# Mutations in a minibinder against ribonuclease P protein

The starting design was a 91-residue helical minibinder that lay with helices 1 and 4 against the ribonuclease P protein component from Bacteriovoracales.

Target: MSANDFNYLKSKSHFLKNRWLKVYFKVSQKESVNSIVNKSRVGISASKKVGKANIRNICKRTIRESFRLHDVRNCGQDILVIVSPFLFKSFQTKDEGREQLQQAINSIFNQIALKSKNQ

Starting design: SEEEEEEEEEELLMRLFKQLMLNLADRIIDEFESSGVKDVEEFLSTPVYQSLARQMREVGREFGLEEKAESWIEAVEYWLEILQEEEEEAQ

The predicted pose of the binder on its target:
């Protein structure tokens, strides 16, 4: 997703949040010329406040892996995930932080998928 | 052994520090969300924020972890900017 795509999501979207994440989403509005109907897209915002580059890369890989494996990828949603800076500060190890992130993002993806199917 | 006991004490102190920081950060977030103040810079000027941020710095000094306490304060300020957006919740 481009930077312009992320900006439009922040200005026009519904959101969900939990302990570790704020996640914007909306029905994809890309035109059909190159559109794939019902495919979702995910962008990930992990600020330098979240951690150093290796921590930020763990965030991106964990979220992308969860997205790839989740039905939400087929729900026609544009999704922007913003990671709390408190997550990796709160745990003693990177593995603990990663496990918490995986649980947090799967919970949000479940909610998005449920909302999209009820439409 | 004495070395193992010292290492266990250091781990416990670090866990306590992180718990105190997270509790204070959570309190700041709760105050922001309940305050009716929408602008982060306005909230940062309130006595309640200044008191809680000062407590975070004091805990940092008590633990000898001042740089880490400042990092937590920066994280709080960043997260408040993320939260100040007025878009409707999807739930």
């Amino acid at each position: 997703m481009s930077a312009n795509d992320f900006n439009y999501l922040k200005s026009k979207s519904h959101f969900l949040k939990n302990r570790w994440l704020k996640v914007y989403f909306k029905v994809s509005q890309k035109e059909s010329v190159n559109s794939i109907v019902n495919k979702s897209r995910v962008g990930i915002s992990a600020s330098k406040k979240v951690g150093k580059a290796n921590i930020r890369n763990i965030c991106k890989r964990t979220i992308r892996e969860s997205f790839r494996l989740h039905d939400v990828r087929n729900c026609g949603q544009d999704i922007l995930v913003i990671v709390s800076p408190f997550l990796f500060k709160s745990f003693q190890t990177k593995d603990e932080g990663r496990e918490q992130l995986q649980q947090a993002i799967n919970s949000i993806f479940n909610q998005i998928a449920l909302k999209s199917k009820n439409q | 052994s004495e070395e193992e006991e010292e290492e266990e004490e250091e781990e416990l102190l670090m866990r306590l520090f992180k718990q105190l920081m997270l509790n204070l950060a959570d309190r700041i977030i709760d105050e922001f969300e309940s305050s009716g103040v929408k602008d982060v810079e306005e909230f940062l000027s309130t006595p309640v924020y200044q008191s809680l941020a000062r407590q975070m710095r004091e805990v940092g000094r008590e633990f000898g972890l001042e740089e880490k306490a400042e990092s937590w304060i920066e994280a709080v300020e960043y997260w408040l900017e993320i939260l100040q957006e007025e878009e409707e919740e999807a739930q």

All structures and binding outcomes here were computed, not measured.

Binder A25, W72, A75 and V76 gathered around target F86, while binder W79 reached across target L21, K22 and I82 through F86. Binder Y78 rested on target S47, K49 and P85. Polar links included a salt bridge from binder D26 to target R19 and a hydrogen bond from binder S71 to target K89.

Each candidate was built on, and compared with, the best design so far, called the baseline.

## A90M/Q91K

With A90M/Q91K, predicted target engagement was comparable to the baseline. These C-terminal positions made no lasting contact with the target before or after mutation, which probably explains the indifference. Nearby, binder E89 gained contact with target K10, and binder E85 lost its hydrogen bond to target Y24. Neither mutation was kept.

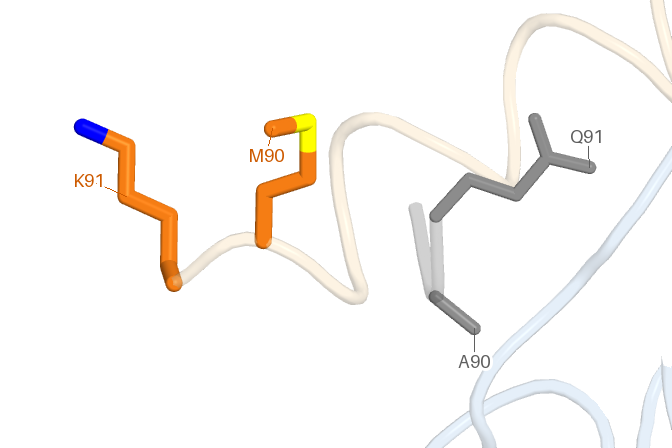
A90M/Q91K, with the old binder laid onto the new pose, old side chains gray and new ones orange; target residues, blue in close-ups, are too distant to appear. The close-ups each come from a single predicted structure, whose polar contacts are dashed; the text counts only contacts that most of the models share.

## W72Y

W72Y appeared to impair predicted binding. On helix 4, the tryptophan had touched target F86 and K89, whereas tyrosine reached only K89. Binder S71 and A75 also lost hold of target K89, suggesting that the larger indole ring helped organize this patch. W72 stayed.

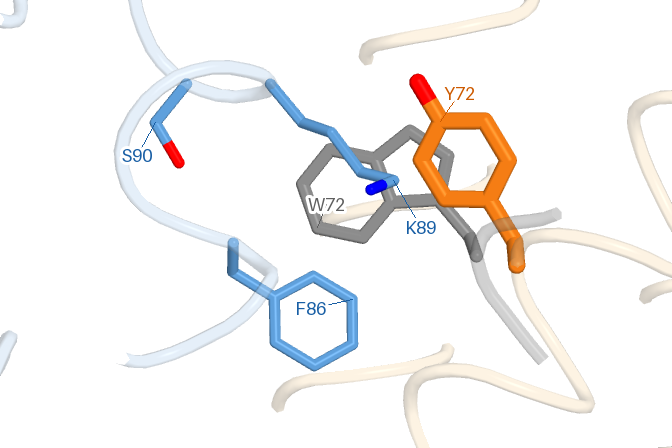
W72Y beside target F86, K89 and S90.

## K18A

In this model, K18A left the design better at binding the target. The helix 1 lysine had hydrogen-bonded to target Q92 and the backbone of target F91. Alanine instead sat against target S90, and binder L22 gained contact with target F86. A short side chain may have let the helix settle more snugly, outweighing the lost hydrogen bonds. K18A entered the baseline.

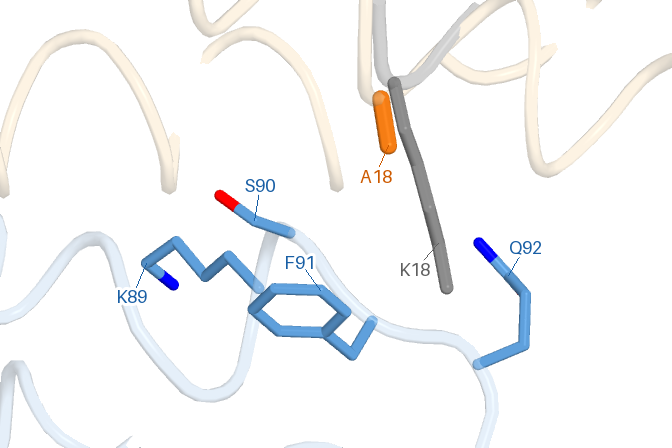
K18A with target K89, S90, F91 and Q92.

## W79F

The W79F candidate was expected to bind far more weakly than the baseline. From helix 4, the tryptophan had spanned target K22 and I82 through F86. The mutant could not be placed reliably, so its contacts were unknown, but a phenyl ring was plausibly too small to cover that surface. W79 was retained.

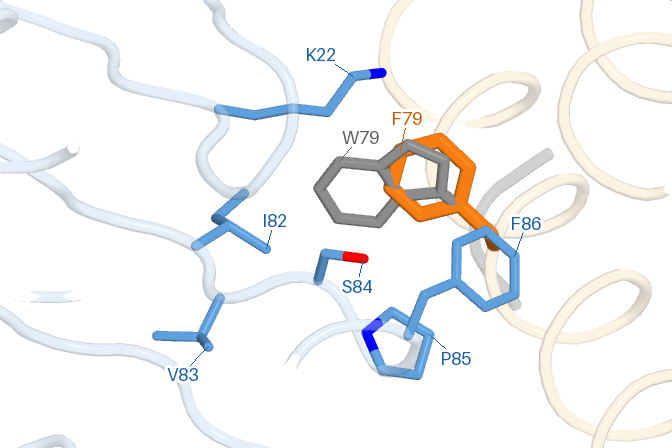
W79F with target K22 and I82 through F86.

## W72Y on the K18A background

With K18A present, W72Y sharply reduced predicted target engagement. Tyrosine again kept target K89 but lost F86, and binder S71 and A75 again parted from target K89. Binder A18 also lost target S90, so the substitution may have undone the newer helix 1 packing as well. It was dropped.

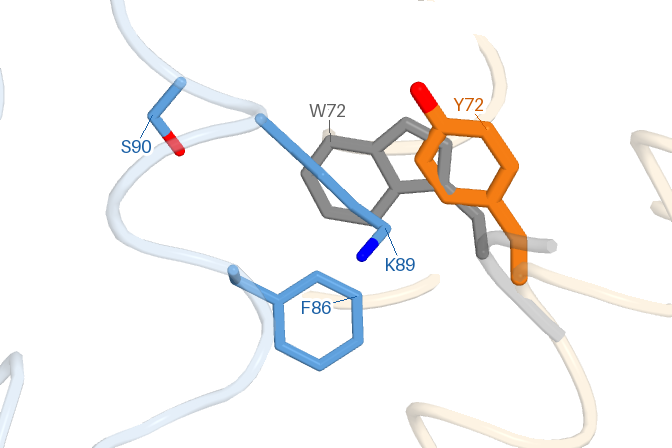
W72Y on the K18A background, near target F86, K89 and S90.

## L83I/A90Q

L83I/A90Q appeared to improve computed binding. Both helix 4 positions were marginal: L83 had grazed target K17 and K22, I83 grazed only K22, and Q90 brushed target F15 where alanine had made no stable contact. Binder W72 gained packing with target S90, binder I82 traded a backbone hydrogen bond to target K22 for packing, and binder E33 lost its salt bridge to target K17. These contacts did not clearly explain the gain, and neither mutation was tested alone. Both were carried forward.

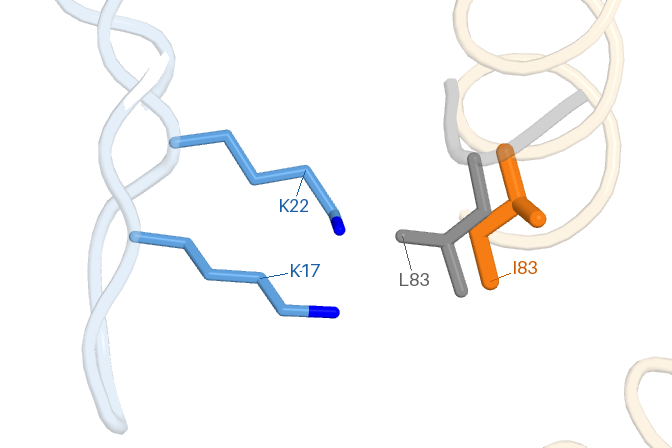
L83I near target K17 and K22.

## M14V/E86M

In the model, M14V/E86M left binding no better or worse. On helix 1, a backbone hydrogen bond from M14 to target Q92 gave way to a glancing contact. On helix 4, E86 had touched target F15 and formed a salt bridge with target K22, while methionine lay against both and target Y24. Added packing may have offset the lost polar bonds. The baseline stood.

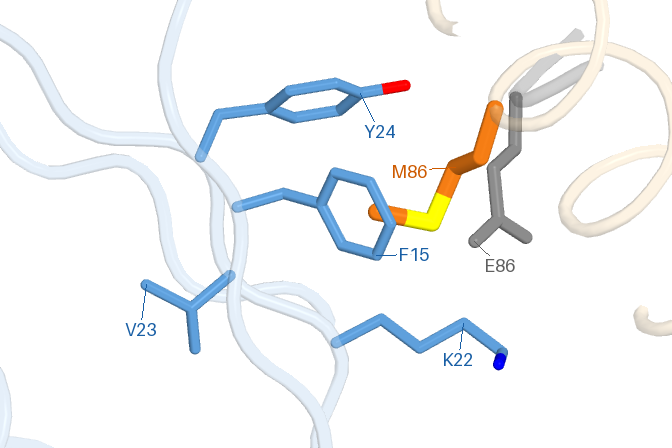
E86M with target F15, K22, V23 and Y24.

## R15K/L22F

The R15K/L22F candidate was predicted to bind more weakly than the baseline. On helix 1, K15 kept the arginine's contact with target Q92 but not its salt bridge to target E96. Binder F22 stayed on target F86 but exchanged target R19 for W20, and binder D26 lost its salt bridge to R19. Either mutation could have contributed, and neither was kept.

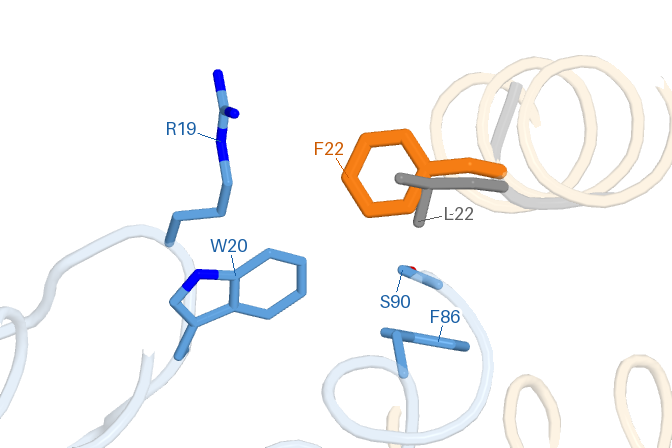
L22F from the R15K/L22F candidate, with target R19, W20, F86 and S90.

## L22F

L22F alone reduced modelled target engagement. Phenylalanine preserved the leucine's contacts with target R19 and F86 and added target W20. However, binder D26 again lost its salt bridge, and binder W72 lost target S90. The bulkier ring seemed to cost its neighbours more than it contributed, and L22 stayed.

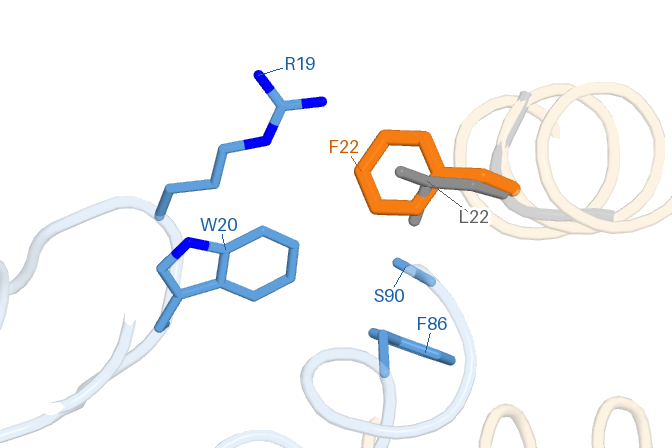
L22F alone, with target R19, W20, F86 and S90.

## A18L/V76T

A18L/V76T appeared to weaken predicted binding. Where alanine had nestled against target S90, leucine only skimmed target K89 through Q92, and binder R15 lost target Q92 and E96. On helix 4, T76 still touched target F86 but brought a hydroxyl to a hydrophobic contact. Either added bulk or added polarity may have been responsible. The pair was discarded.

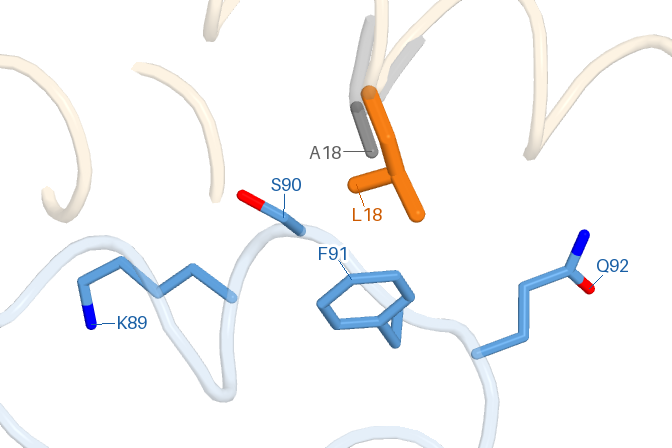
A18L alongside target K89 through Q92.

## L22T/S71Y

In this model, L22T/S71Y left the design much worse at binding. Binder L22 had lain against target R19 and F86, and S71 on helix 4 had hydrogen-bonded to target K89. No dependable pose emerged for the mutant. Lost hydrophobic surface at 22 and crowding at 71 were both possible causes, and neither mutation was adopted.

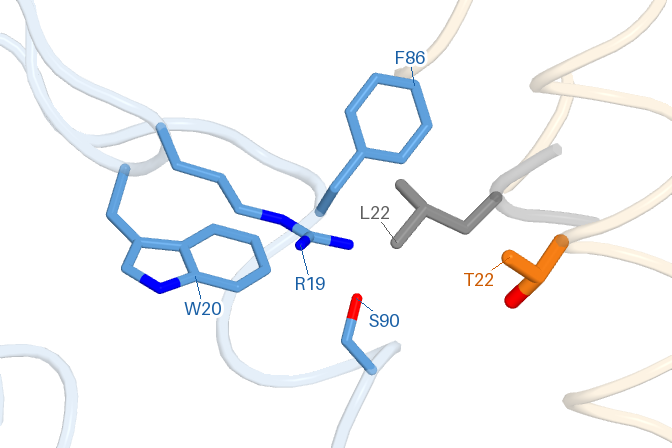
L22T with target R19, W20, F86 and S90.

## L22I/W72F

The L22I/W72F candidate was expected to show much weaker binding than the baseline. Both new residues still reached target F86, but I22 lost target R19 and F72 lost target S90. Binder A18 also came away from S90. Hydrophobic character alone seemed insufficient without the original shapes, although the two effects could not be separated. The baseline was unchanged.

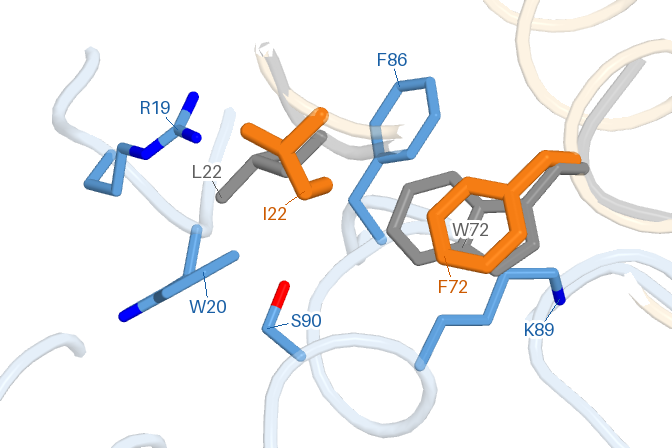
L22I/W72F among target R19, W20, F86, K89 and S90.

## A75V/E89R

A75V/E89R greatly reduced predicted target engagement. On helix 4, valine touched the same target residues as alanine had, P85, F86 and K89, while R89 stayed against target K10 but now set like charges together. Binder E74 lost its salt bridge to target K49, and binder Y78 and W79 lost target S47 and V83, respectively. Valine may have wedged the helix outward, or repulsion may have loosened it. Both mutations were dropped.

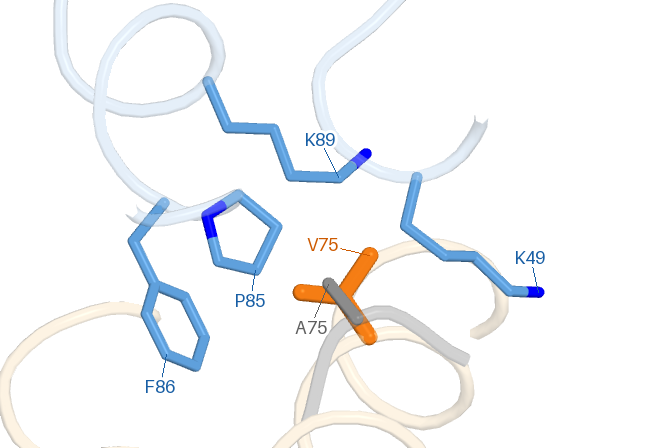
A75V with target K49, P85, F86 and K89.

## E89D

E89D appeared to have no appreciable effect on computed binding. Aspartate preserved both the negative charge and the contact with target K10, suggesting that side-chain length mattered little at this end of helix 4. E89 remained in the baseline.

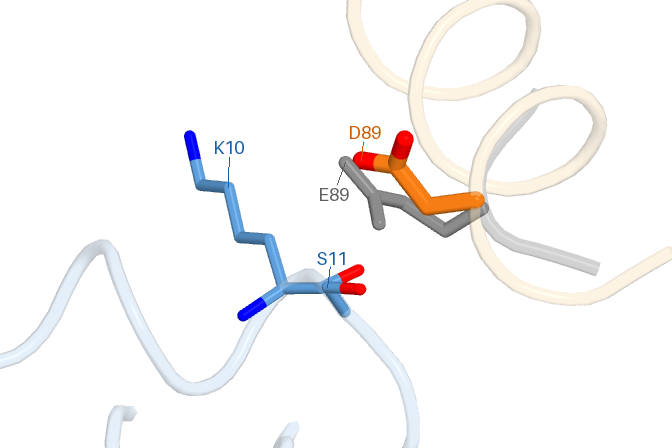
E89D near target K10 and S11.

## D26S

In the model, D26S left the design far worse at binding. The salt bridge from helix 1 to target R19 disappeared, the binder shifted, and serine hydrogen-bonded to target D78 instead. Binder L22 also lost target R19. The charge pair therefore seemed to help position the binder, consistent with its loss in both L22F candidates. D26 was kept.

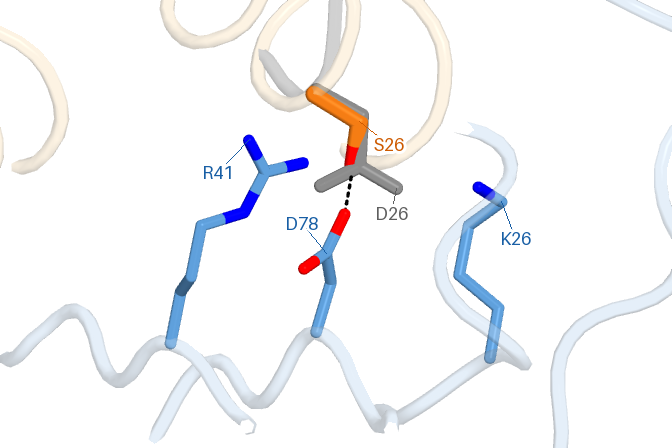
D26S with target K26, R41 and D78, the old binder laid onto the new pose.

## M14I/E89R

The M14I/E89R candidate was predicted to bind on par with the baseline. I14 only brushed target Q92, without the methionine's backbone hydrogen bond. R89 kept contact with target K10, added target S11 and Y24, and hydrogen-bonded to the target backbone at K10 and S13. Arginine could thus be accommodated, which pointed toward A75V as the earlier liability without proving it. Neither mutation was carried forward.

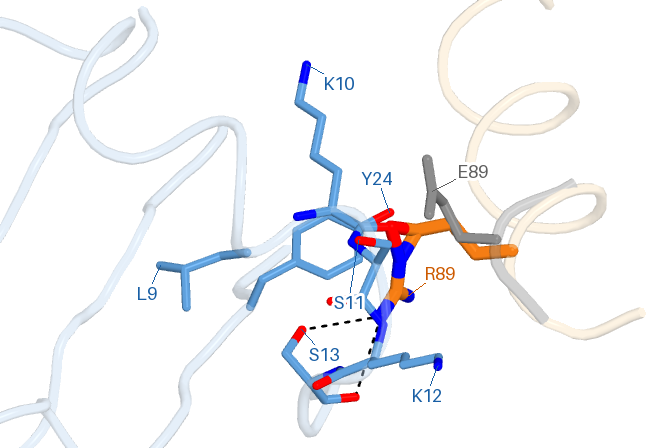
E89R with target L9 through S13 and Y24.

## E74K/Y78D

With E74K/Y78D, modelled target engagement fell far below the baseline. On helix 4, E74 had formed a salt bridge with target K49, but lysine found no stable partner. Binder Y78 had covered target S47, K49 and P85, whereas aspartate touched only K49. Charge reversal and lost aromatic packing could each have mattered. The pair was set aside.

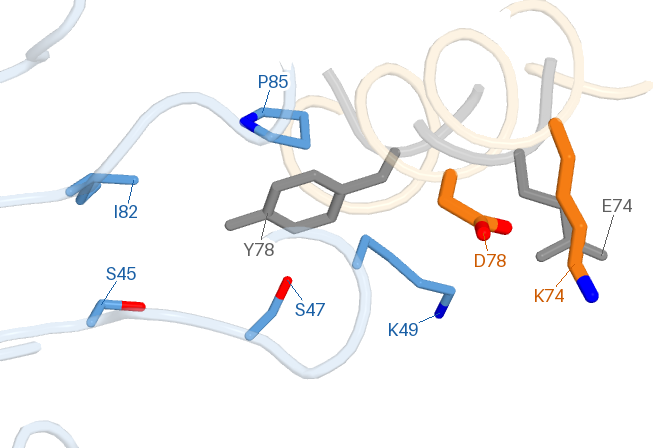
E74K/Y78D with target S45, S47, K49, I82 and P85.

## A25D/I82T

A25D/I82T appeared to impair predicted binding severely. A25 on helix 1 had rested on target F86, and binder I82 on helix 4 against target K22. The mutant's placement was too uncertain to assign contacts. A carboxylate beside the phenyl ring was plausibly costly, though a smaller, more polar residue at binder position 82 may also have hurt. Neither mutation was kept.

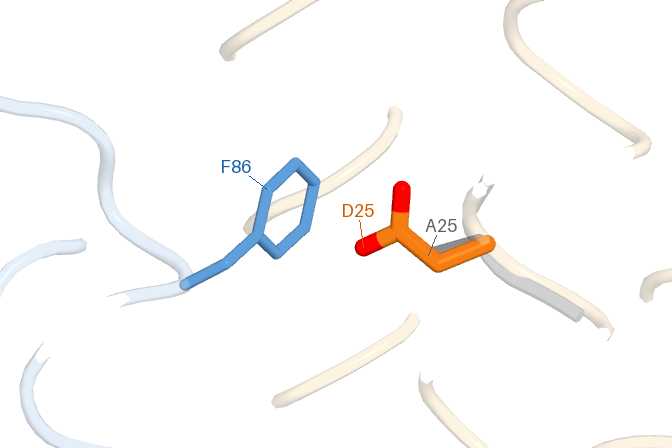
A25D beside target F86, with the variant laid onto the earlier design's pose.

## Final design: K18A/L83I/A90Q

The best design overall carried K18A/L83I/A90Q. It was predicted to bind better than the starting design, with a confidently modelled interface.

Final design: SEEEEEEEEEELLMRLFAQLMLNLADRIIDEFESSGVKDVEEFLSTPVYQSLARQMREVGREFGLEEKAESWIEAVEYWLEIIQEEEEEQQ

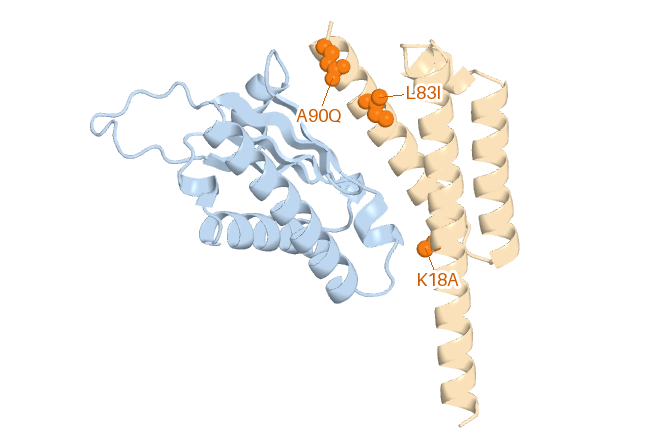
The final complex, with the target pale blue, the binder pale orange and the K18A/L83I/A90Q side chains as orange spheres.

## What the target wanted from a binder

The predictions favored a closely fitted hydrophobic surface around target P85 and F86. On the binder, that meant tryptophans at 72 and 79, leucine at 22, and a small residue at 18 facing target S90. Binder A25, A75, V76 and Y78 also seemed worth preserving, although they were changed only in pairs.

Around this core, the predictions favored acidic binder residues facing the target's positive charges, most clearly D26 opposite target R19 and, less certainly, E74 opposite target K49. Binder positions 14, 86 and 89 through 91 looked more permissive.

The clearest changes to avoid were smaller aromatics at binder 72 or 79, phenylalanine at 22, and loss of the charge at 26. Paired mutations also cautioned against extra bulk at 18 or 75, and against polar side chains facing target F86.